The target was the response regulatory domain of ORR29, a two-component response regulator from rice (Oryza sativa subsp. japonica). Proteins of this family relay signals in two-component pathways. The binder was a nanobody of 126 residues, and residues are numbered sequentially along each chain as shown.

Target sequence: SAMVIDEDKCHADSTSYMLSAELNFSVTVFTSPIKALDFLQNHAEGVDLVLADVHMEEMNGFDFLKVARELHKSIQVIMMSTETTMYTMKRCVKLGAQFLVNKPLDAGTIKNLWQYVD

Starting nanobody: QVQLVESGGGLVQAGDSLRLSCAASGRASSILYMAWFRQAPGKEREFVAAIFKFGNKTYYADSVRGRFTISKDNAKNTVNLRMNSLKSEDTAIYYCAASDPYLEDGVLPEENYDYWGQGTQVTVSS

Backbone model:
């Protein structure tokens, strides 16, 4: 199963729909990174992949990434951003994200995500 | 912003127990760490205990390990410090501190905490 964290509910729901439709994932959506982390600390074994926005007001995505990996050392996290500069990508990878994808996500990008669930 | 208010301080005798509370308000849901520091007369402020928001991860100074217990109530954004077997050396102003960033450099440096309460006095008489 997968988790999607994006404070913009329309974008979160769109991402969730594409993951379900294209990859037949069971997807849980959060618009609050704090609530997502609370869920993760109680259900970490059931989550194979996390897609999280880099830019969130409640908690920036980099802090989310650090906490998520502390809670579950082997969790696979893909960060999402409208800014996919070299600097942003290097920072995501340094902090342990599997990849950084550009928002809005397209079907091609979504279809490639299956490789992180296996 | 986050506001921290300590309560529960007072005058007790050596061997007694005391419970301190710290309530966080404002943007408190984003706080990842809450901690207690203390400052005795004529000494530098020192770390006492800290607790991470998620899981059961707690941290203690060696001088209080086994006697003090830090706990949290995330629903109320409060942290408690139960102090057992109090000694005269525990006499100090106890400060609540909080950090919303993840603390990669550890919980002990007071410089890592951006939010501070006004402190509550604990006095332990012989």
């Amino acid at each position: 199963s997968a988790m999607v964290i994006d404070e913009d509910k329309c974008h979160a729901d769109s991402t969730s729909y594409m993951l379900s439709a294209e990859l037949n994932f069971s997807v849980t959506v959060f618009t609050s990174p704090i609530k997502a982390l609370d869920f993760l600390q109680n259900h970490a074994e059931g989550v194979d992949l996390v897609l999280a926005d880099v830019h969130m007001e409640e908690m920036n995505g980099f802090d989310f990434l650090k906490v998520a990996r502390e809670l579950h050392k082997s969790i696979q996290v893909i960060m999402m951003s409208t800014e996919t500069t070299m600097y942003t990508m290097k920072r995501c990878v340094k902090l342990g994200a599997q990849f950084l994808v550009n928002k809005p996500l397209d079907a091609g990008t979504i279809k490639n995500l299956w490789q992180y669930v296996d | 912003q986050v506001q921290l208010v300590e309560s529960g301080g007072g005058l007790v005798q050596a061997g007694d127990s005391l419970r301190l509370s710290c309530a966080a308000s404002g943007r408190a849901s984003s706080i990842l760490y809450m901690a207690w520091f203390r400052q005795a007369p004529g000494k530098e402020r020192e770390f006492v205990a800290a607790i991470f928001k998620f899981g059961n991860k707690t941290y203690y100074a060696d001088s209080v390990r086994g006697r003090f217990t830090i706990s949290k109530d995330n629903a109320k954004n409060t942290v408690n410090l139960r102090m057992n077997s109090l000694k005269s050396e525990d006499t100090a102003i106890y400060y609540c501190a909080a950090s919303d960033p993840y603390l990669e450099d550890g919980v002990l440096p007071e410089e890592n905490y951006d939010y501070w309460g006004q402190g509550t006095q604990v006095t332990v008489s012989s």

In the predicted complex, the nanobody sat against a patch made of two helical stretches of the target and the loop residues Glu58 and Met59. CDR2 supplied the greasy center. Its Phe54 lay against the target's Leu37, Asp38, Gln41, Val67 and Leu71, and its Phe52 lay against Val67. Around them, binder Gly55 made a backbone hydrogen bond to target Gln41, and binder Lys57 formed a salt bridge with target Glu70. In CDR1, the Ser30 side chain hydrogen-bonded to the backbone of target Glu58, while Leu32 packed on Met59 and Val67. In CDR3, Tyr102 packed on target Lys66 and hydrogen-bonded to Glu70, and Glu104 formed a salt bridge with Lys66.

Every structure and every outcome below was computed with a prediction model, not measured, so whether any of these designs really binds is unknown. Each variant was compared with the running best, which at first was the starting nanobody.

Variant 1: S30G + P101R

The first variant changed two loops at once. In CDR1, Ser30 gave up its side chain, the one that hydrogen-bonded to the backbone of target Glu58. In CDR3, Pro101, which only grazed target Asp63, became arginine.

The variant ranked better and became the running best. Gly30 kept just a light contact with target Ile34, and Arg101 still only grazed Asp63. Tyr102 also lost its hydrogen bond to Glu70. The listed contacts therefore went down, not up, and do not explain the predicted gain. One possibility is that a positive charge at 101 suits the acidic surroundings of Asp63, but the two mutations were not separated.

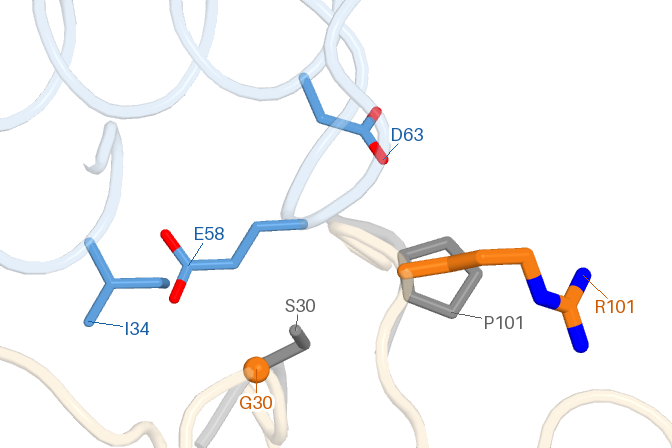
S30G + P101R near target residues Ile34, Glu58 and Asp63, with the old side chains in gray, the new ones in orange and the target's residues in blue. Only one of the repeated predictions is pictured each time, with dashes for its possible hydrogen bonds; some don't hold up in repeat predictions, and the text doesn't count them.

Variant 2: S29T + Y102L

Next, Ser29 in CDR1, lightly touching target Ile34 and Glu58, became threonine, a close relative with one extra methyl group. Tyr102 in CDR3, which packed on target Lys66 and Val67, became leucine.

This pair was computed to be unfavorable, and the running best stayed as it was. Thr29 kept the same light contacts, and Leu102 packed on Asp63 as well as Lys66 and Val67. Contact was thus not what went missing. Leucine lacks tyrosine's aromatic ring and polar hydroxyl, which may matter beside charged residues, though the pairing leaves the blame unassigned.

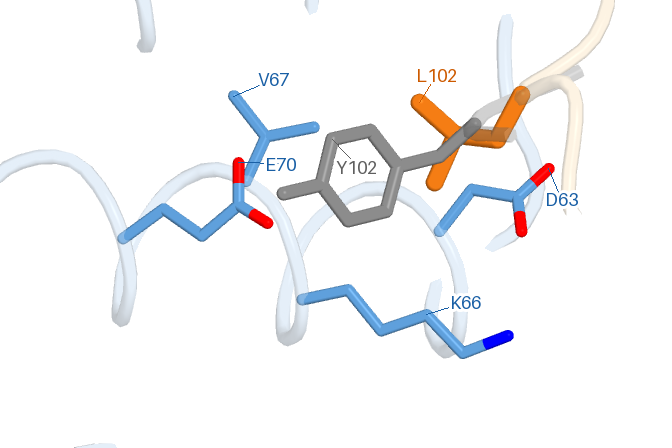
Y102L beside target residues Asp63, Lys66, Val67 and Glu70.

Variant 3: F54S

A single mutation then tested the center of CDR2. Phe54 packed on the target's Leu37, Asp38, Gln41 and Val67, and serine replaced its large aromatic ring with a small polar group.

Predicted binding was far weaker, and the mutation was dropped. The model no longer placed the nanobody reliably on the target, so no new contacts can be read. The likely reason is size and polarity: serine cannot fill the space of a phenylalanine or cover the same greasy surface.

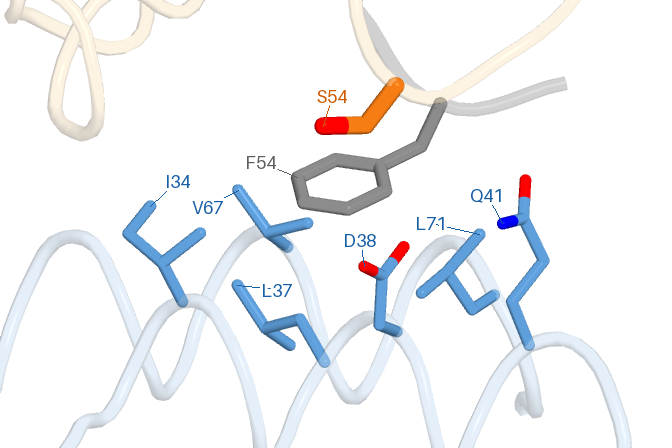
F54S laid onto the earlier design's pose, near target residues Ile34, Leu37, Asp38, Gln41, Val67 and Leu71.

Variant 4: L32A + K53R

Here Leu32 in CDR1, packed on target Met59, was cut back to alanine. In CDR2, Lys53, which made only light contact with target Ile34, became arginine, keeping its positive charge on a longer, broader side chain.

The pair was predicted to improve binding, and both mutations were carried forward. The whole pose shifted. Ala32 now packed on Ile34, and Arg53 formed a salt bridge with target Asp38. Tyr102 moved off Lys66 and onto Met59. There were costs too: Phe54 left Val67, Gly55 lost its backbone hydrogen bond to Gln41, and Glu104 came close to Asp63, a like charge. The new salt bridge is a plausible source of the gain, but the smaller residue at 32 may have contributed.

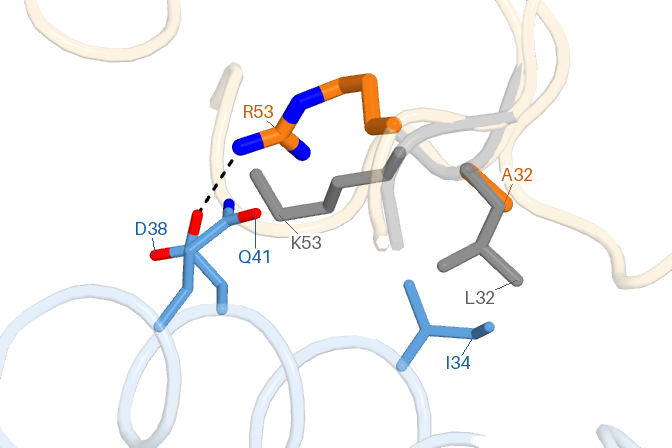
L32A + K53R near target residues Ile34, Asp38 and Gln41, with the old binder laid onto the new pose.

Variant 5: Y102L

Leucine at 102 was now tried alone, in the shifted pose. There, Tyr102 packed on target Met59 and Asp63.

The loss was large, and the running best was unchanged. No trustworthy placement of the nanobody came out of the prediction. Since this was the only mutation, the loss belongs to it. Leucine is greasy enough for Met59, but it has neither the ring nor the hydroxyl that tyrosine offers next to a charged aspartate.

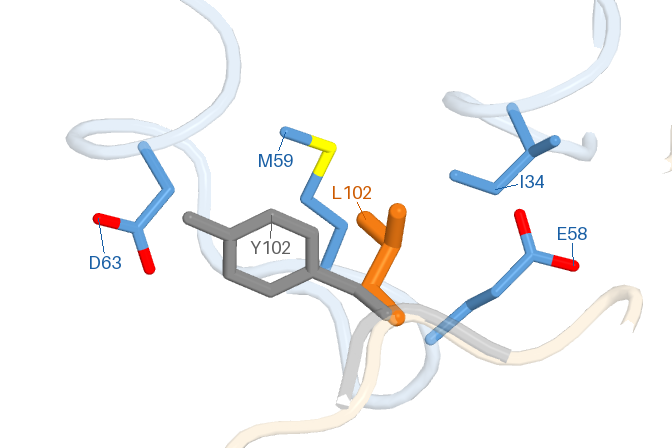
Y102L laid onto the earlier design's pose, near target residues Ile34, Glu58, Met59 and Asp63.

Variant 6: S29Q + Y102P

Ser29, which in the new pose packed on target Asp38, became the longer, still polar glutamine. Tyr102, on Met59 and Asp63, became proline.

The variant ranked far worse and was set aside, again with no dependable pose. Proline is small and stiffens the backbone, and it lacks everything the tyrosine side chain provided. That makes it a reasonable suspect, but the effect of S29Q cannot be separated from it.

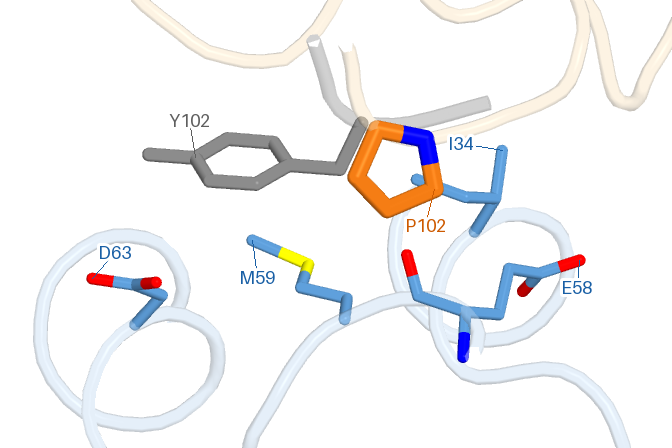
Y102P laid onto the earlier design's pose, near target residues Ile34, Glu58, Met59 and Asp63.

Variant 7: G55A + Y102M

Gly55 in CDR2, in light contact with target Gln41 and Leu71, gained a methyl group as alanine. Tyr102, packed on Met59 and Asp63, became methionine, which is long and flexible but not aromatic.

A large predicted loss followed, and neither mutation was kept. The model could not settle on where the variant would sit. Methionine has length but no ring or hydroxyl, which fits the result, while the part played by G55A remains unknown.

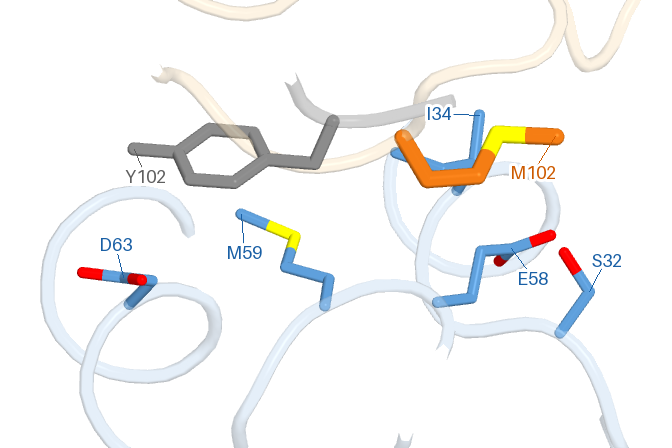
Y102M laid onto the earlier design's pose, near target residues Ile34, Glu58, Met59 and Asp63.

Variant 8: R53F

This mutation removed the charge at 53 by itself. Arg53 held the salt bridge with target Asp38, and phenylalanine put an uncharged aromatic ring in its place.

Phe53 was computed to be unfavorable, and arginine stayed. The salt bridge disappeared, and the backbone of residue 53 instead made a hydrogen bond to target Gln41. That bond apparently did not make up for the lost pairing of opposite charges.

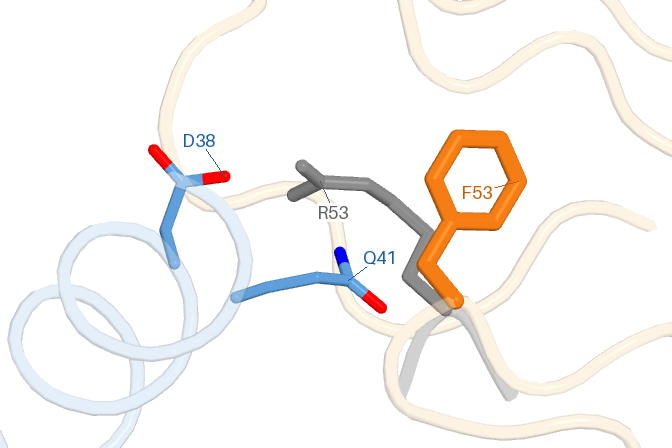
R53F near target residues Asp38 and Gln41.

Variant 9: A32V + Y102L

Ala32, packed on target Ile34, was enlarged to valine, and Tyr102, on Met59 and Asp63, once more became leucine.

Predicted binding was much weaker, so the running best stood. Yet this variant did have a readable pose, with several contacts known from earlier designs. Phe54 packed on Val67, Gly55 made its backbone hydrogen bond to Gln41, and Glu104 paired with Lys66. Val32 only grazed Ile34 and Met59, while Leu102 packed on Asp63, Lys66 and Val67. Regained contacts did not rescue the design. Losing the tyrosine is a likely factor, given the result for Y102L alone, but the share due to A32V is unclear.

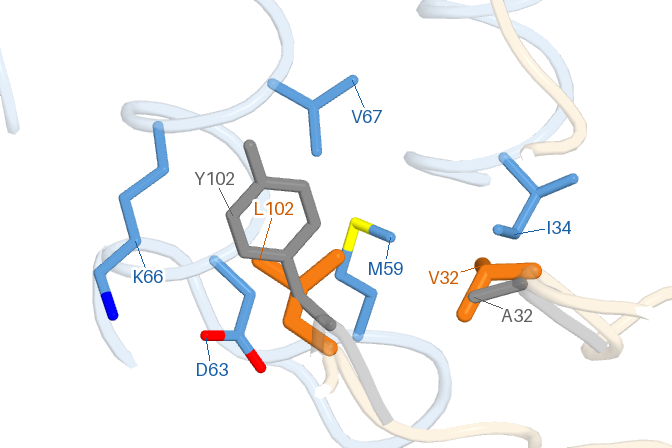
A32V + Y102L near target residues Ile34, Met59, Asp63, Lys66 and Val67, with the old binder laid onto the new pose.

Variant 10: I31T + A32L

Two neighbors in CDR1 changed together. Ile31, lightly touching target Ile34, became the more polar threonine, and Ala32, packed on the same Ile34, went back to the leucine of the starting design.

The variant ranked worse and was not adopted. Thr31 had no lasting contact with the target, whereas Leu32 still packed on Ile34. Phe54 and Tyr102 both packed on Val67, and Gly55 recovered its hydrogen bond to Gln41, but Tyr102 came away from Met59. A polar residue facing greasy Ile34, or a bulkier one at 32, could each account for the loss.

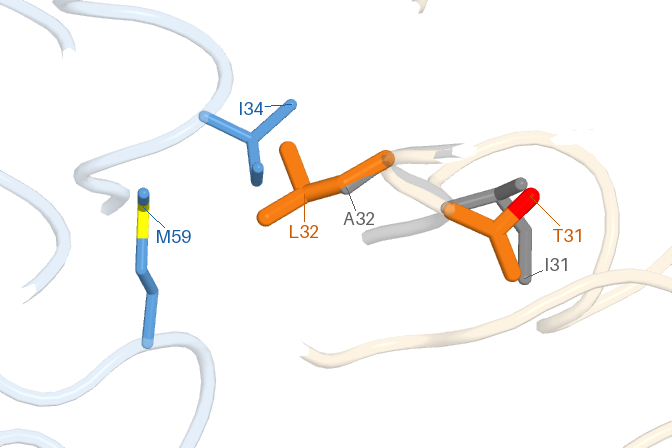
I31T + A32L near target residues Ile34 and Met59, with the old binder laid onto the new pose.

Variant 11: Y102I

Position 102 was tested alone again, this time with isoleucine, a branched greasy residue. The tyrosine it replaced packed on target Met59 and Asp63.

The mutation was predicted to impair binding severely, and it was discarded. No believable pose was found. As with leucine, a greasy side chain without ring or hydroxyl seems not to substitute for tyrosine here.

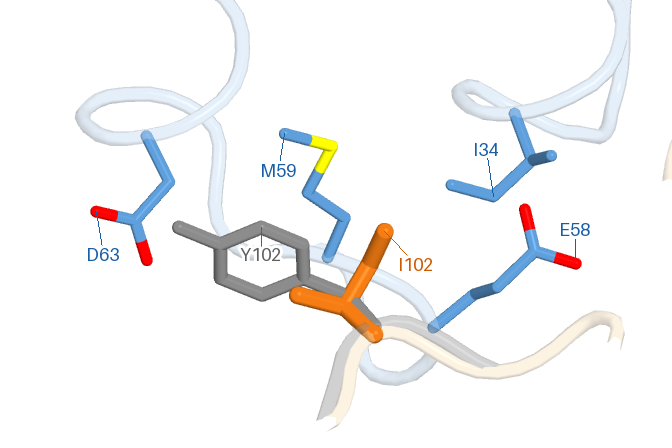
Y102I laid onto the earlier design's pose, near target residues Ile34, Glu58, Met59 and Asp63.

Variant 12: G30Y + I31T

Gly30, which lightly touched target Ile34 and Lys35, became the large tyrosine. Ile31, in light contact with Ile34, became threonine.

A far worse ranking resulted, and the running best was kept. Despite its size, Tyr30 only brushed Ile34 and no longer reached Lys35, and Thr31 held no steady contact. The added bulk bought no visible packing, and the contacts alone do not explain so large a loss or show which mutation caused it.

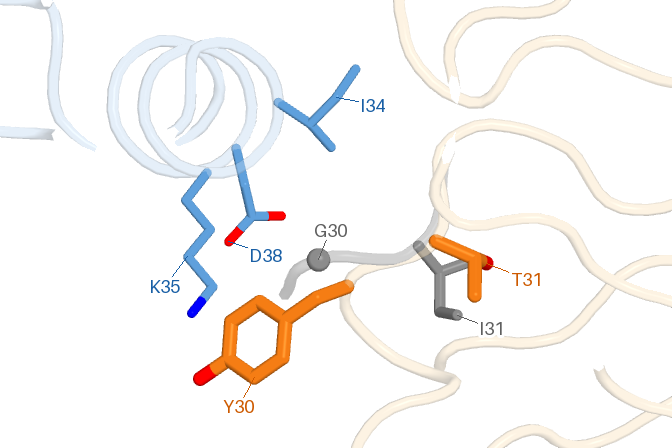
G30Y + I31T near target residues Ile34, Lys35 and Asp38.

Variant 13: S29A + Y102F

Ser29, packed on target Asp38, lost its hydroxyl as alanine. Tyr102, on Met59 and Asp63, lost its hydroxyl too but kept its ring as phenylalanine.

Even this conservative pair brought a large predicted loss, and it went no further. The prediction gave no secure position for the nanobody. The ring alone was apparently not enough, which would suit a role for tyrosine's hydroxyl near Asp63, although the missing hydroxyl at 29 may share the blame.

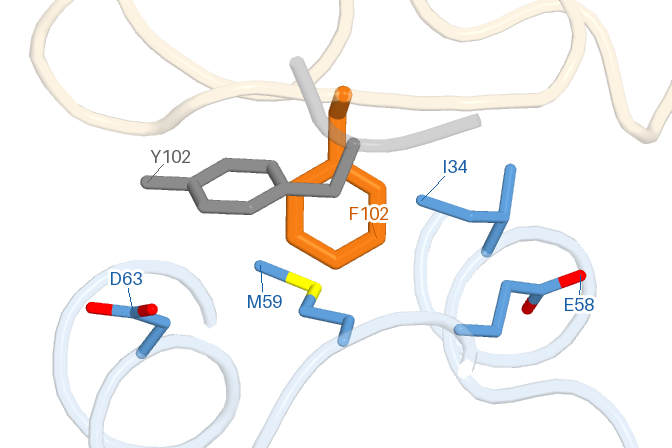
Y102F laid onto the earlier design's pose, near target residues Ile34, Glu58, Met59 and Asp63.

Variant 14: D100R

In CDR3, Asp100 lightly touched target Ile34 and Glu58. Arginine reversed its charge from negative to positive.

This single mutation was computed to be favorable and became part of the running best. Arg100 made the same light contacts as before, with no salt bridge. Charge offers the simplest explanation: an aspartate near acidic Glu58 would be repelled, and an arginine attracted.

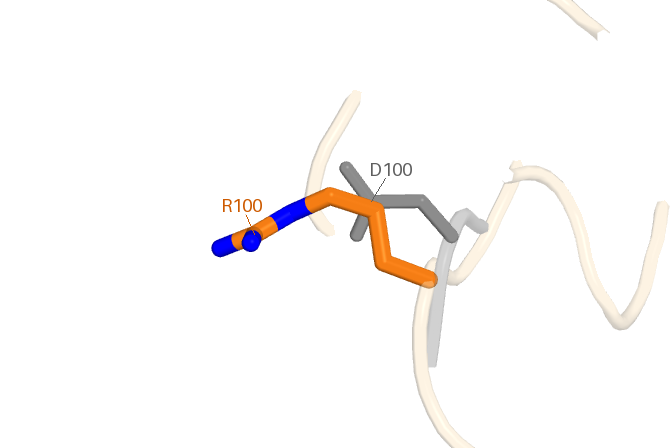
D100R in CDR3, with no target residue close enough to be drawn.

Variant 15: F54I + E104D

Phe54, now packed on target Ile34, Leu37, Asp38, Gln41 and Leu71, became isoleucine, which is greasy but smaller and not aromatic. Glu104, sitting near the like charge of Asp63, was shortened to aspartate.

The pair ranked far worse and was rejected. Ile54 kept Leu37, Asp38 and Leu71 but lost Ile34 and Gln41, and the framework residue Asn74 lost its hydrogen bond to Gln41. Asp104 gained a salt bridge with Lys66 while remaining near Asp63. The reduced coverage by a smaller residue at 54 probably counted for more than that new salt bridge, though the two mutations were not tested apart.

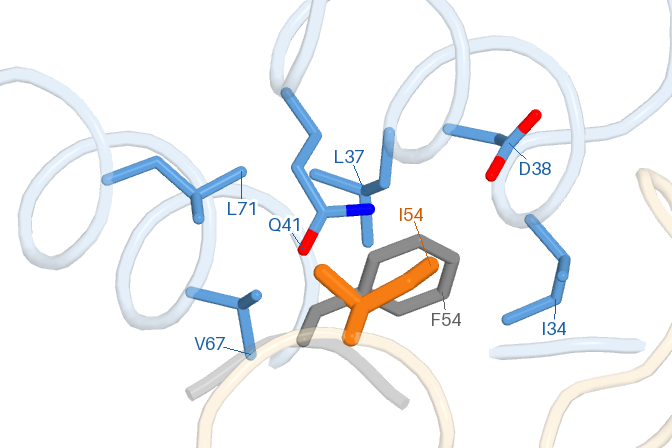
F54I near target residues Ile34, Leu37, Asp38, Gln41, Val67 and Leu71.

Variant 16: R101L + Y102I

The last variant replaced Arg101, in light contact with target Glu58, with uncharged leucine, and Tyr102 with isoleucine. Tyr102 packed on Met59 and Asp63, and its backbone hydrogen-bonded to the backbone of Glu58.

Predicted binding fell sharply, and the running best held. The model again found no convincing pose. The loss of tyrosine would be expected to hurt, as it did when Y102I was tried alone, so this result says little about arginine at 101.

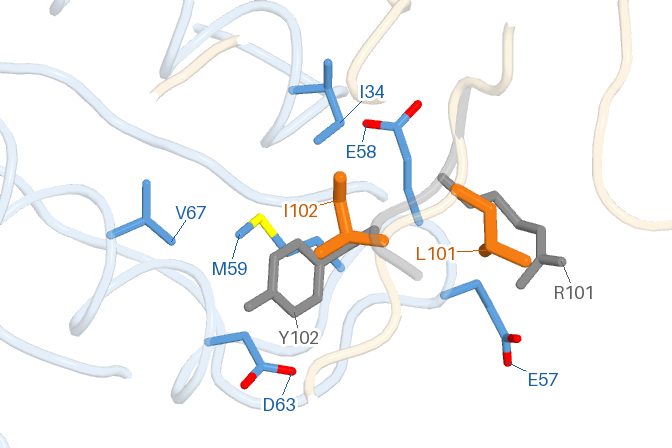
R101L + Y102I laid onto the earlier design's pose, near target residues Glu58, Met59 and Asp63.

The overall best

The best design was therefore the one reached with D100R. It carries S30G, L32A, K53R, D100R and P101R, and it ranked far better than the starting nanobody, with moderate confidence in its predicted interface.

Final nanobody: QVQLVESGGGLVQAGDSLRLSCAASGRASGIAYMAWFRQAPGKEREFVAAIFRFGNKTYYADSVRGRFTISKDNAKNTVNLRMNSLKSEDTAIYYCAASRRYLEDGVLPEENYDYWGQGTQVTVSS

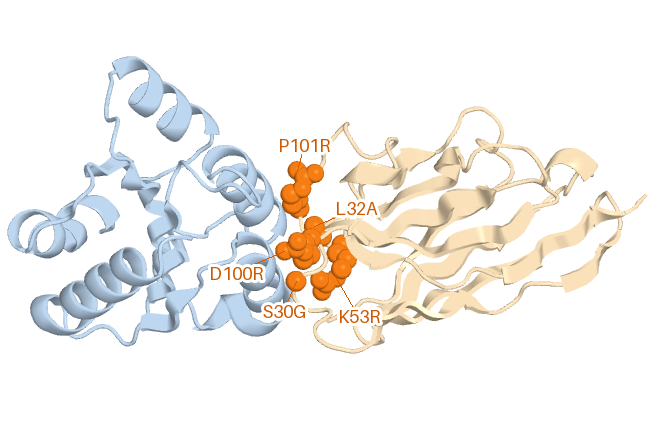
The whole final complex, with the target in pale blue, the nanobody in pale orange and the side chains that differ from the start as orange spheres.

What this target wants from a binder

The predictions favor a large aromatic residue at the center of CDR2. Phe54 covers target Ile34, Leu37, Asp38, Gln41 and Leu71. Serine there was very costly on its own, and isoleucine fared badly alongside E104D. Phe52, against Val67, was never varied.

They also favor tyrosine at 102, facing target Met59 and Asp63. Leucine and isoleucine each failed alone, and proline, methionine and phenylalanine failed in pairs. A side chain with both a ring and a hydroxyl seems to be needed, though the evidence on the hydroxyl is less direct.

Positive charge suits the acidic parts of this surface. Arginine at 53 pairs with Asp38, and replacing it with phenylalanine cost predicted binding. Arginine at 100, near Glu58, helped on its own. Arginine at 101 arrived with S30G, so its value is less certain.

In CDR1, the predictions lean toward small residues at 30 and 32 and toward keeping isoleucine at 31, but every test there was paired with another mutation. The same caution covers 29, 55 and 104, where no mutation was isolated.

What to avoid, then, is shrinking Phe54, replacing Tyr102 or giving up the charge of Arg53. Nor should contacts simply be counted: some variants gained them and still ranked worse.